The target is a cupin type-2 domain-containing protein from Verticillium longisporum.

Target sequence: MPLRGPVSVTAYKKSTAEIVQIGPMTGYIYEDGSHTDTRVGCATLEIPPGVKGPPMHWHRFHDELFFIVKGTVRFSTPEGDTDLQAGELMVVPPRAVHTFSNPSETEGAEFYMTATPGYYIDYFRMLGKITADRAKLTTAETEHLMALFGTYPPEVESEP

Starting binder: SEVKRLKALFDRNKLEIFAKFVKSGDKKLFDAVDKVTEAFVDYVMVGISSEEALRRFKKVMDAI

Folding the sequences together gives this model.
């Protein structure tokens, strides 16, 4: 395949980033995959003191990297909890059951995350809309909504 | 771009599958959503052709 033409770079600034509010958490969407042919997406998420994230879940198709920007983020897995501070990073490959929370009752936390591939960034938009509309979903509806983004609760076993 | 067009097509149809499943309770539609996503992921990450991704997509849609 011949290489043709330059590929442009794209800069993102927090001051103009798309903001999504997911309950008490504030997400800043930077790259949603539109400049990377959906190969990678990235966002930040601010987690107020004492706020717990989603229930434990896993992803079938994408990796996540979580780089801690501020405060402390607790990552919970079936093997236990790991607290990470600013400058530290968690790798979550496909099929790894995990969640996160802010264990501090007094200090805010923030992580920068990437998803590869980046279609998963659209899930942040979906969660923001559900929260804004105060939608009440059944368990089955919630599970199918998660499945739109390759995301499953622990009781759904991964396919080999 | 071709990537954007395929993503939009696959996303739209995943939402239609979801809407059918939510109302009917048919679990094969749940599996269909997963297979459509897999085809798109293979297109963007593994590098299968758009033609092959569309063939897999059509096979899924024809089966439901």
């Amino acid at each position: 395949m011949p290489l043709r033409g330059p590929v442009s770079v794209t800069a993102y600034k927090k001051s103009t980033a798309e903001i999504v509010q997911i309950g008490p958490m504030t997400g800043y969407i930077y790259e949603d995959g539109s400049h990377t042919d959906t190969r990678v997406g990235c966002a930040t998420l601010e987690i107020p003191p004492g706020v717990k994230g989603p229930p434990m879940h896993w992803h079938r198709f994408h990796d996540e990297l979580f780089f801690i920007v501020k405060g402390t983020v607790r990552f919970s897995t079936p093997e236990g909890d790991t607290d990470l501070q600013a400058g530290e990073l968690m790798v979550v490959p496909p099929r790894a059951v995990h969640t996160f929370s802010n264990p501090s009752e007094t200090e805010g936390a923030e992580f920068y995350m990437t998803a590869t591939p980046g279609y998963y960034i659209d899930y942040f938009r979906m969660l923001g809309k559900i929260t804004a509309d105060r939608a009440k979903l059944t368990t089955a509806e919630t599970e199918h909504l998660m499945a739109l983004f390759g995301t499953y609760p622990p009781e759904v076993e991964s396919e080999p | 771009s071709e990537v954007k067009r395929l993503k939009a097509l696959f996303d739209r149809n995943k939402l239609e599958i979801f809407a059918k499943f939510v109302k009917s309770g048919d679990k094969k539609l749940f599996d269909a959503v997963d297979k459509v996503t897999e085809a798109f992921v293979d297109y963007v990450m593994v590098g299968i052709s758009s033609e092959e991704a569309l063939r897999r997509f059509k096979k899924v849609m024809d089966a439901i």

All structures and effects described here were computed, and none was measured by experiment.

The first variant combined Val3His, Asp34Lys and Glu38Arg, and was predicted to bind far more weakly than the starting design. No reliable pose emerged. Binder Val3 had rested against target Asp37, while Asp34 and Glu38, on the binder's second helix, had both formed salt bridges with target Arg60. Placing two positive side chains beside that arginine probably turned attraction into repulsion, though the three swaps were not tested separately.

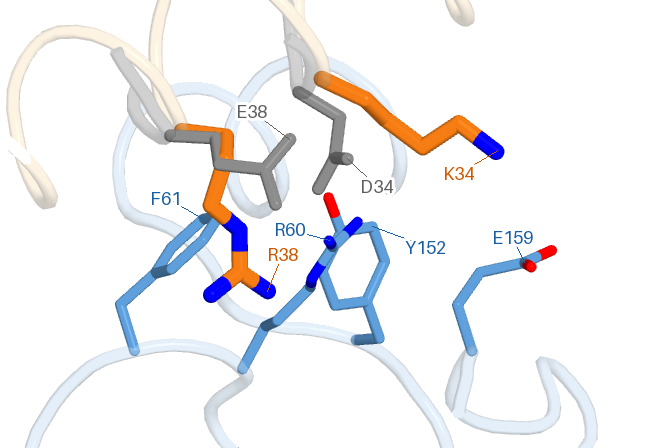
Asp34Lys and Glu38Arg laid onto the earlier pose near target Arg60, Phe61 and Tyr152, with old side chains in gray, new ones in orange and target residues in blue. These views use one predicted model apiece and draw its polar contacts as dashes; the text counts only contacts that most of the models share.

With Glu16Lys, the binder was expected to bind more tightly. Neither side chain at this first-helix position made steady contact with the target, so the benefit was presumably indirect. Elsewhere, binder Phe21 picked up target Ala140, and binder Val33 reached target His144. This variant became the working design.

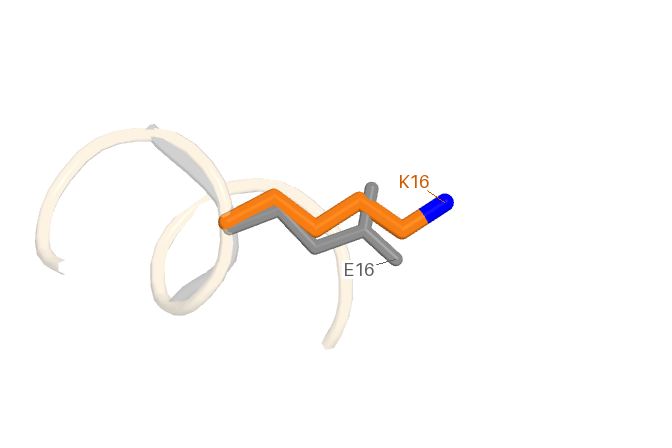
Glu16Lys, with no target residue near enough to be drawn.

The modelled grip of the Phe21Arg, Phe40Ser and Val41Trp variant loosened drastically, leaving no dependable pose. The three original side chains had all packed against the target: Phe21 on Ala140 and His144, Phe40 on Thr38, and Val41 on Phe61, Pro117 and Tyr119. Adding a charge, removing a ring and crowding a small site could each have done harm.

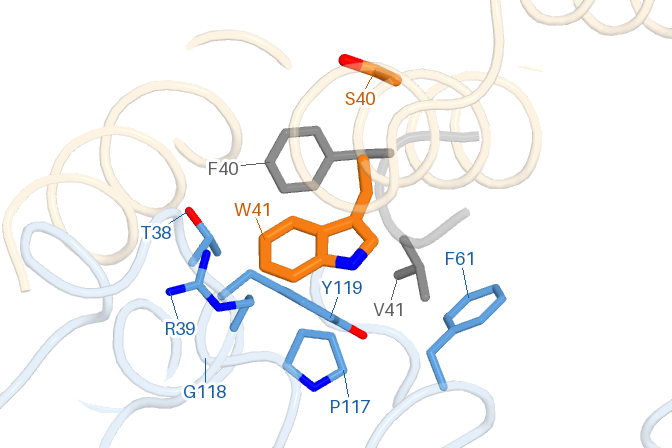
Val41Trp and Phe40Ser laid onto the earlier pose near target Thr38, Phe61, Pro117 and Tyr119.

The binder bearing Leu29Met, Val33Lys and Glu38Lys underperformed the working design in the predictions. Met29 packed on target His144, which leucine had only grazed. Lys33 traded valine's packing on that histidine for a hydrogen bond, kept target Leu148 and added Ala147. Lys38 still touched target Phe61 but gave up the salt bridge to Arg60, and the unfavorable charge may have outweighed the new contacts.

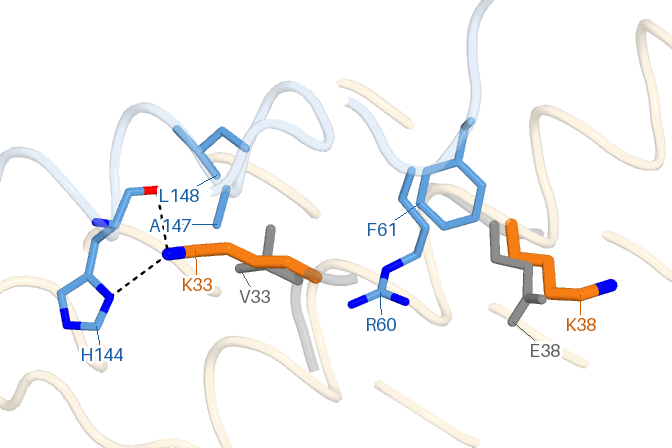
Val33Lys and Glu38Lys with target Arg60, Phe61, His144, Ala147 and Leu148.

As long as Thr37Gln was included, the binder was predicted to fall far behind the working design. Glutamine packed on target Phe61 and Tyr119 just as threonine had, but binder Lys7, Val22 and Asp34 each lost a contact. The longer side chain may have nudged the two proteins out of register.

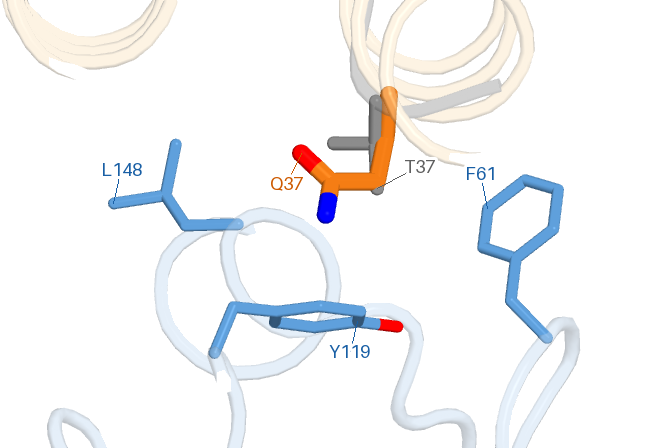
Thr37Gln with target Phe61, Tyr119 and Leu148.

Next came Val3Leu, and its predicted binding was much weaker. Near the start of the binder's first helix, leucine kept valine's contact with target Asp37. However, binder Lys7 came off target Thr38 and Tyr119, while binder Val44 settled onto target Thr38 and Arg39. One extra carbon seems to have been enough to reseat this end of the interface.

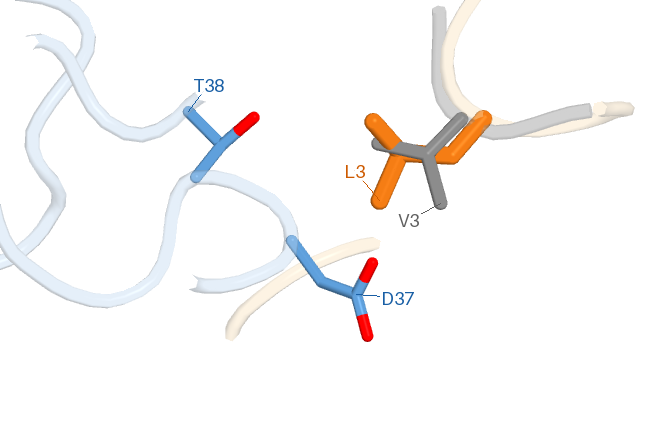
Val3Leu beside target Asp37 and Thr38.

With Thr37Ile, Glu38Asp and Val44Ala, the binder was expected to bind far less tightly. Ile37 preserved the packing on target Phe61 and Tyr119, and Ala44, like valine, only brushed the target. Asp38 kept its negative charge but lost the salt bridge to target Arg60, perhaps for lack of reach. The pose also shifted, pulling binder Phe21 off target Ala140 and His144. No single swap could be blamed.

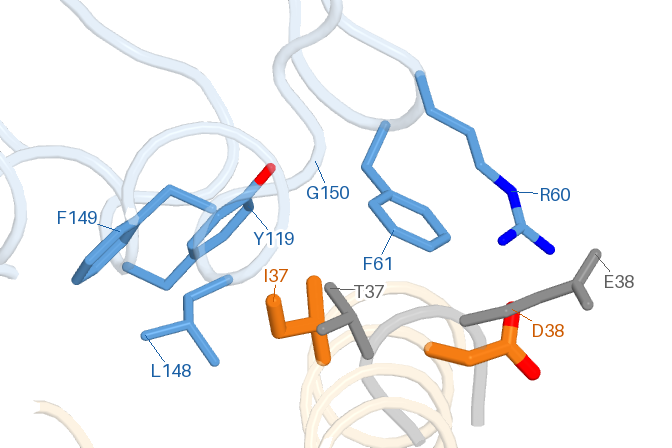
Thr37Ile and Glu38Asp with target Arg60, Phe61, Tyr119 and Leu148.

The computed grip of the Lys4Asn variant loosened. Both side chains only skimmed target Ser34, and farther off, binder Met45 lost its packing on target Arg39. These small changes did not clearly explain the result.

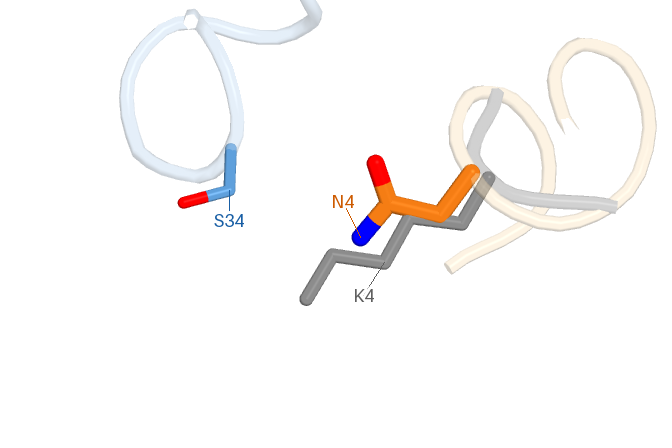
Lys4Asn near target Ser34.

At the same position, the binder bearing Lys4Ser was predicted to perform like the working design, and the swap was not kept. Serine made no steady target contact, while binder Val33 gained one with target Ala147. Since serine also removed the positive charge, charge loss alone was unlikely to account for the asparagine result.

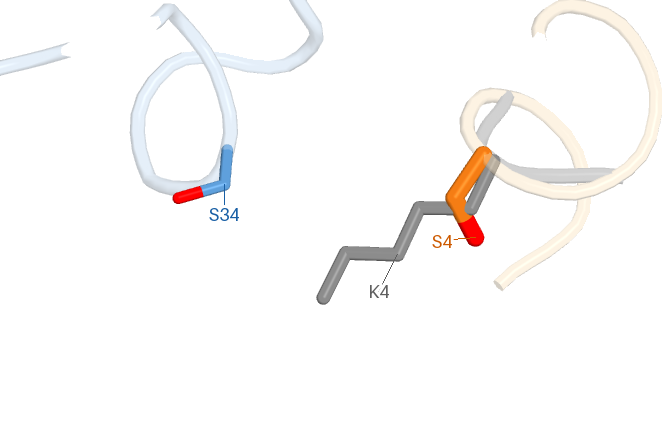
Lys4Ser near target Ser34.

With Lys7Phe, Ile17Leu and Val22Phe all included, the binder was expected to trail the working design badly, and the model found no trustworthy pose. Binder Lys7 had packed on target Thr38 and Tyr119 and formed a salt bridge with Asp122, an acid to which phenylalanine offered no polar partner. Binder Ile17 had grazed target His144, and Val22 had packed on Glu141, where a ring may have been too large. Any of the three could have contributed.

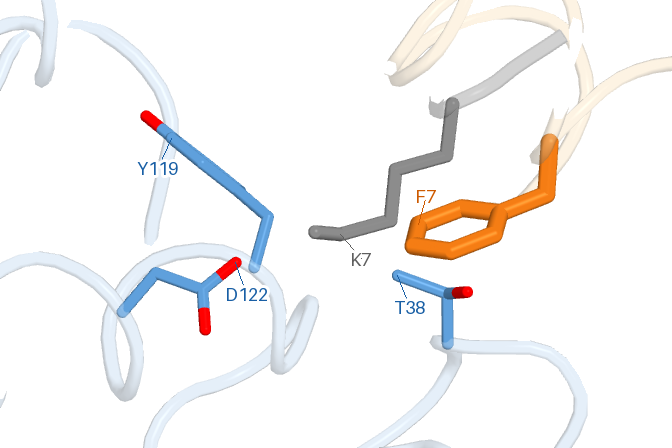
Lys7Phe with target Thr38, Tyr119 and Asp122.

Set against the working design, the variant with Lys35Glu, Thr37Asn and Ser50Glu was predicted to bind more tightly. Binder positions 35 and 50 had no steady target contact before or after. Asn37 let go of target Tyr119, kept Phe61, and hydrogen-bonded to the backbone of Ala147 and Leu148. Its amide, one carbon shorter than glutamine's, apparently sat at a suitable distance from the end of that target helix. This was a plausible source of the gain, although the glutamates may also have helped. All three swaps were carried forward.

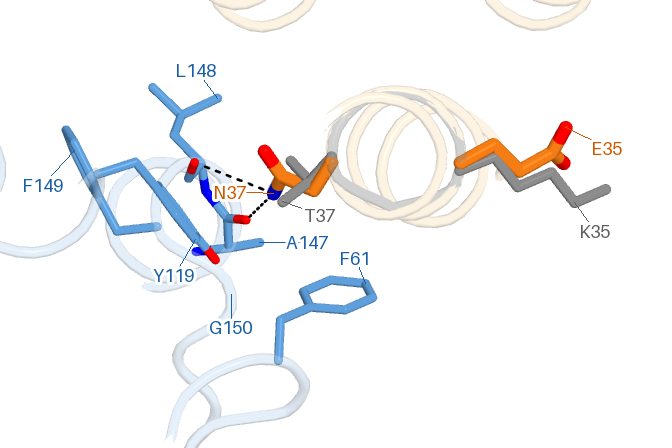
Thr37Asn and Lys35Glu with target Phe61, Tyr119, Ala147 and Leu148.

With Phe21Trp, the binder was expected to bind much less tightly. The larger ring stayed on target His144 but moved from Ala140 to Ala147. Binder Phe18 and Val22 both lost target Glu141, and a backbone hydrogen bond from binder Leu29 to His144 disappeared. Tryptophan probably took up more room than this site allowed.

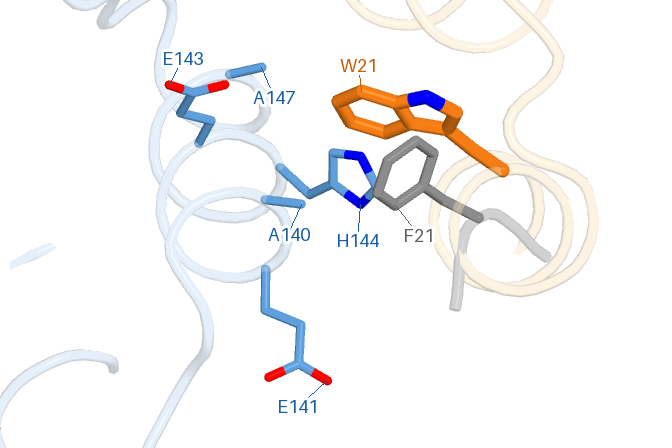
Phe21Trp with target Ala140, Glu141, His144 and Ala147.

The predicted grip of the Ile17Ser variant loosened sharply. Isoleucine had scarcely met target His144, and serine made no steady contact, yet the surroundings rearranged. Binder Phe18 lost target Glu141 and His144, and binder Lys7 lost Tyr119, while binder Phe21 and Val22 found new contacts. Isoleucine may have been bracing the binder's own helices, a job too big for a small polar side chain.

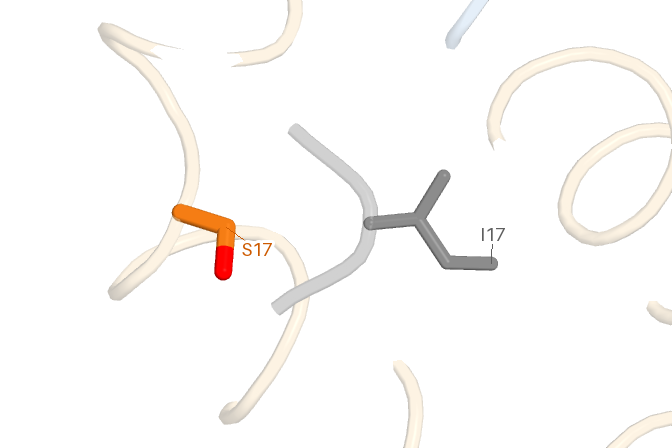
Ile17Ser with the old binder laid onto the new pose, and no target residue close enough to draw.

The binder bearing Phe18His outperformed the working design in the predictions. Histidine kept phenylalanine's packing on target Glu141, His144, Leu145 and Leu148, and added a hydrogen bond to His144. A flat ring with polar nitrogens appeared to suit this partly greasy, partly polar surface. The swap joined the working design.

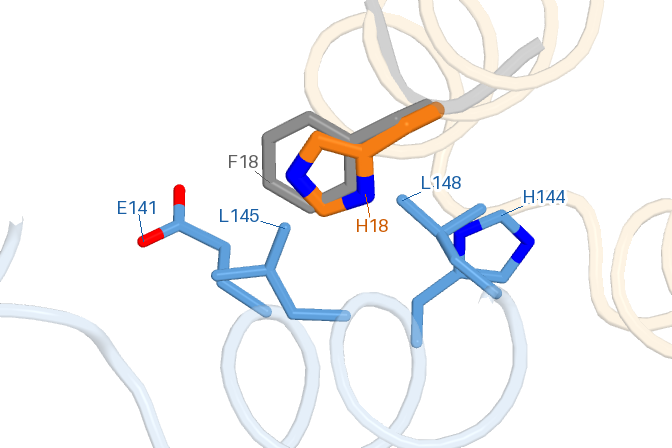
Phe18His with target Glu141, His144, Leu145 and Leu148.

With Lys7Tyr included, the binder was expected to track the working design closely. Tyrosine kept the packing on target Thr38 and Tyr119 and replaced the salt bridge to Asp122 with a hydrogen bond, which phenylalanine could not have done. Gains elsewhere, such as binder Phe10 on target Tyr119, seemed to balance losses that included the bridge between binder Glu38 and target Arg60. Lysine stayed.

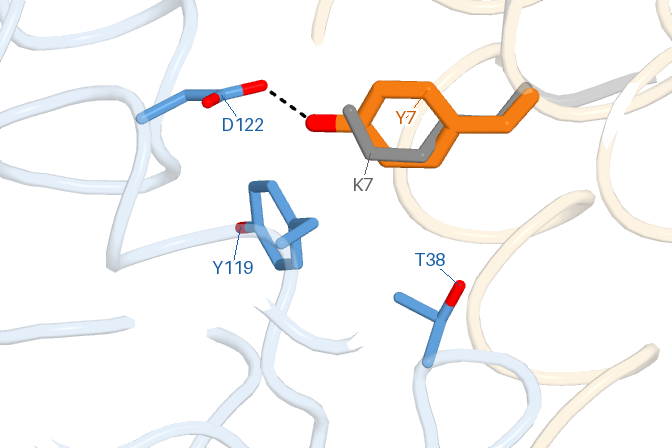
Lys7Tyr with target Thr38, Tyr119 and Asp122.

Another variant combined Phe21Trp, Phe30His and Val44Asn, and was predicted to bind far more weakly, with no convincing pose. Binder Phe21 had covered target Ala140 and His144, Phe30 had lain on Glu143, His144 and Ala147, and Val44 on Thr38 and Arg39. The tryptophan had already been costly alone, so this said little about the two polar swaps.

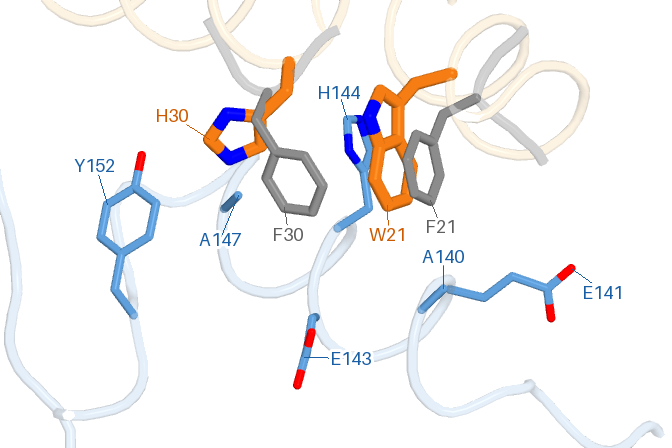
Phe30His and Phe21Trp laid onto the earlier pose near target Ala140, Glu143, His144 and Ala147.

With Val44Ile, the binder was expected to bind about as tightly as before. Isoleucine packed on target Thr38 and Arg39 as valine had, although binder Met45 slipped off Arg39. The extra carbon brought no apparent benefit, and valine was retained.

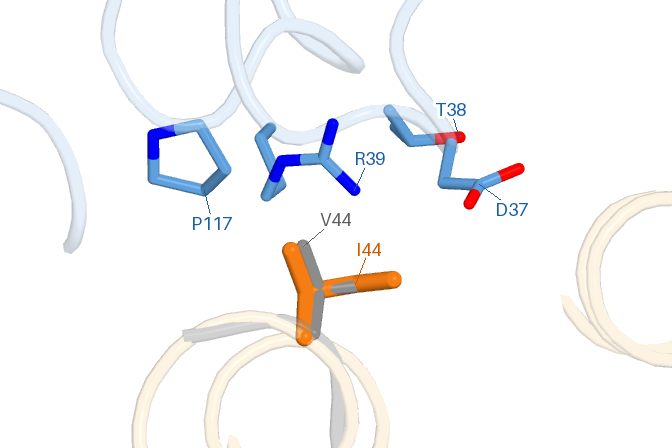
Val44Ile with target Asp37, Thr38, Arg39 and Pro117.

The best design overall carried Glu16Lys, Phe18His, Lys35Glu, Thr37Asn and Ser50Glu. It was predicted to bind far better than the starting design, with a confidently modelled interface.

Final binder: SEVKRLKALFDRNKLKIHAKFVKSGDKKLFDAVDEVNEAFVDYVMVGISEEEALRRFKKVMDAI

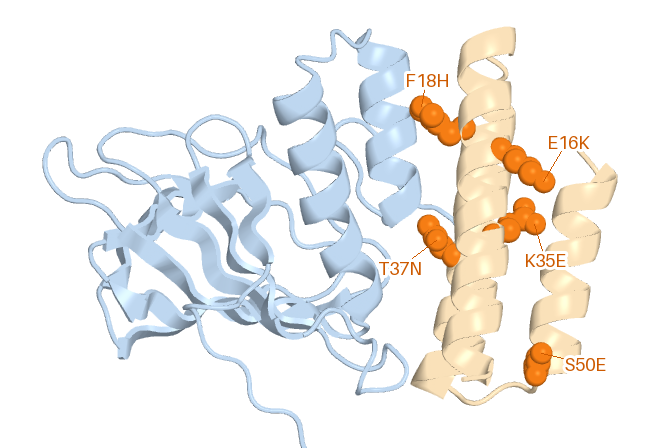
The whole final complex, with the target in pale blue, the binder in pale orange and side chains that differ from the start as orange spheres.

The predictions favored a binder that wrapped the target helix around His144 and Leu148 with closely fitted side chains: histidine at binder position 18, phenylalanines at 21 and 30, and valines at 22 and 33. At the end of that helix, the preferred design used Asn37 to hydrogen-bond to the target backbone. Target Arg60 was best met by the binder's acidic Asp34 and Glu38, and target Asp122 by a lysine or tyrosine at binder position 7 that could both pack and make a polar contact. Binder Val3, Phe40, Val41, Val44 and Met45 supplied nonpolar packing along the target's loops.

The predictions argued against positive charges facing Arg60, and against extra bulk in the form of leucine at binder position 3, tryptophan at 21 or glutamine at 37. They also favored keeping Ile17 and Lys16, which mattered despite making little or no contact with the target.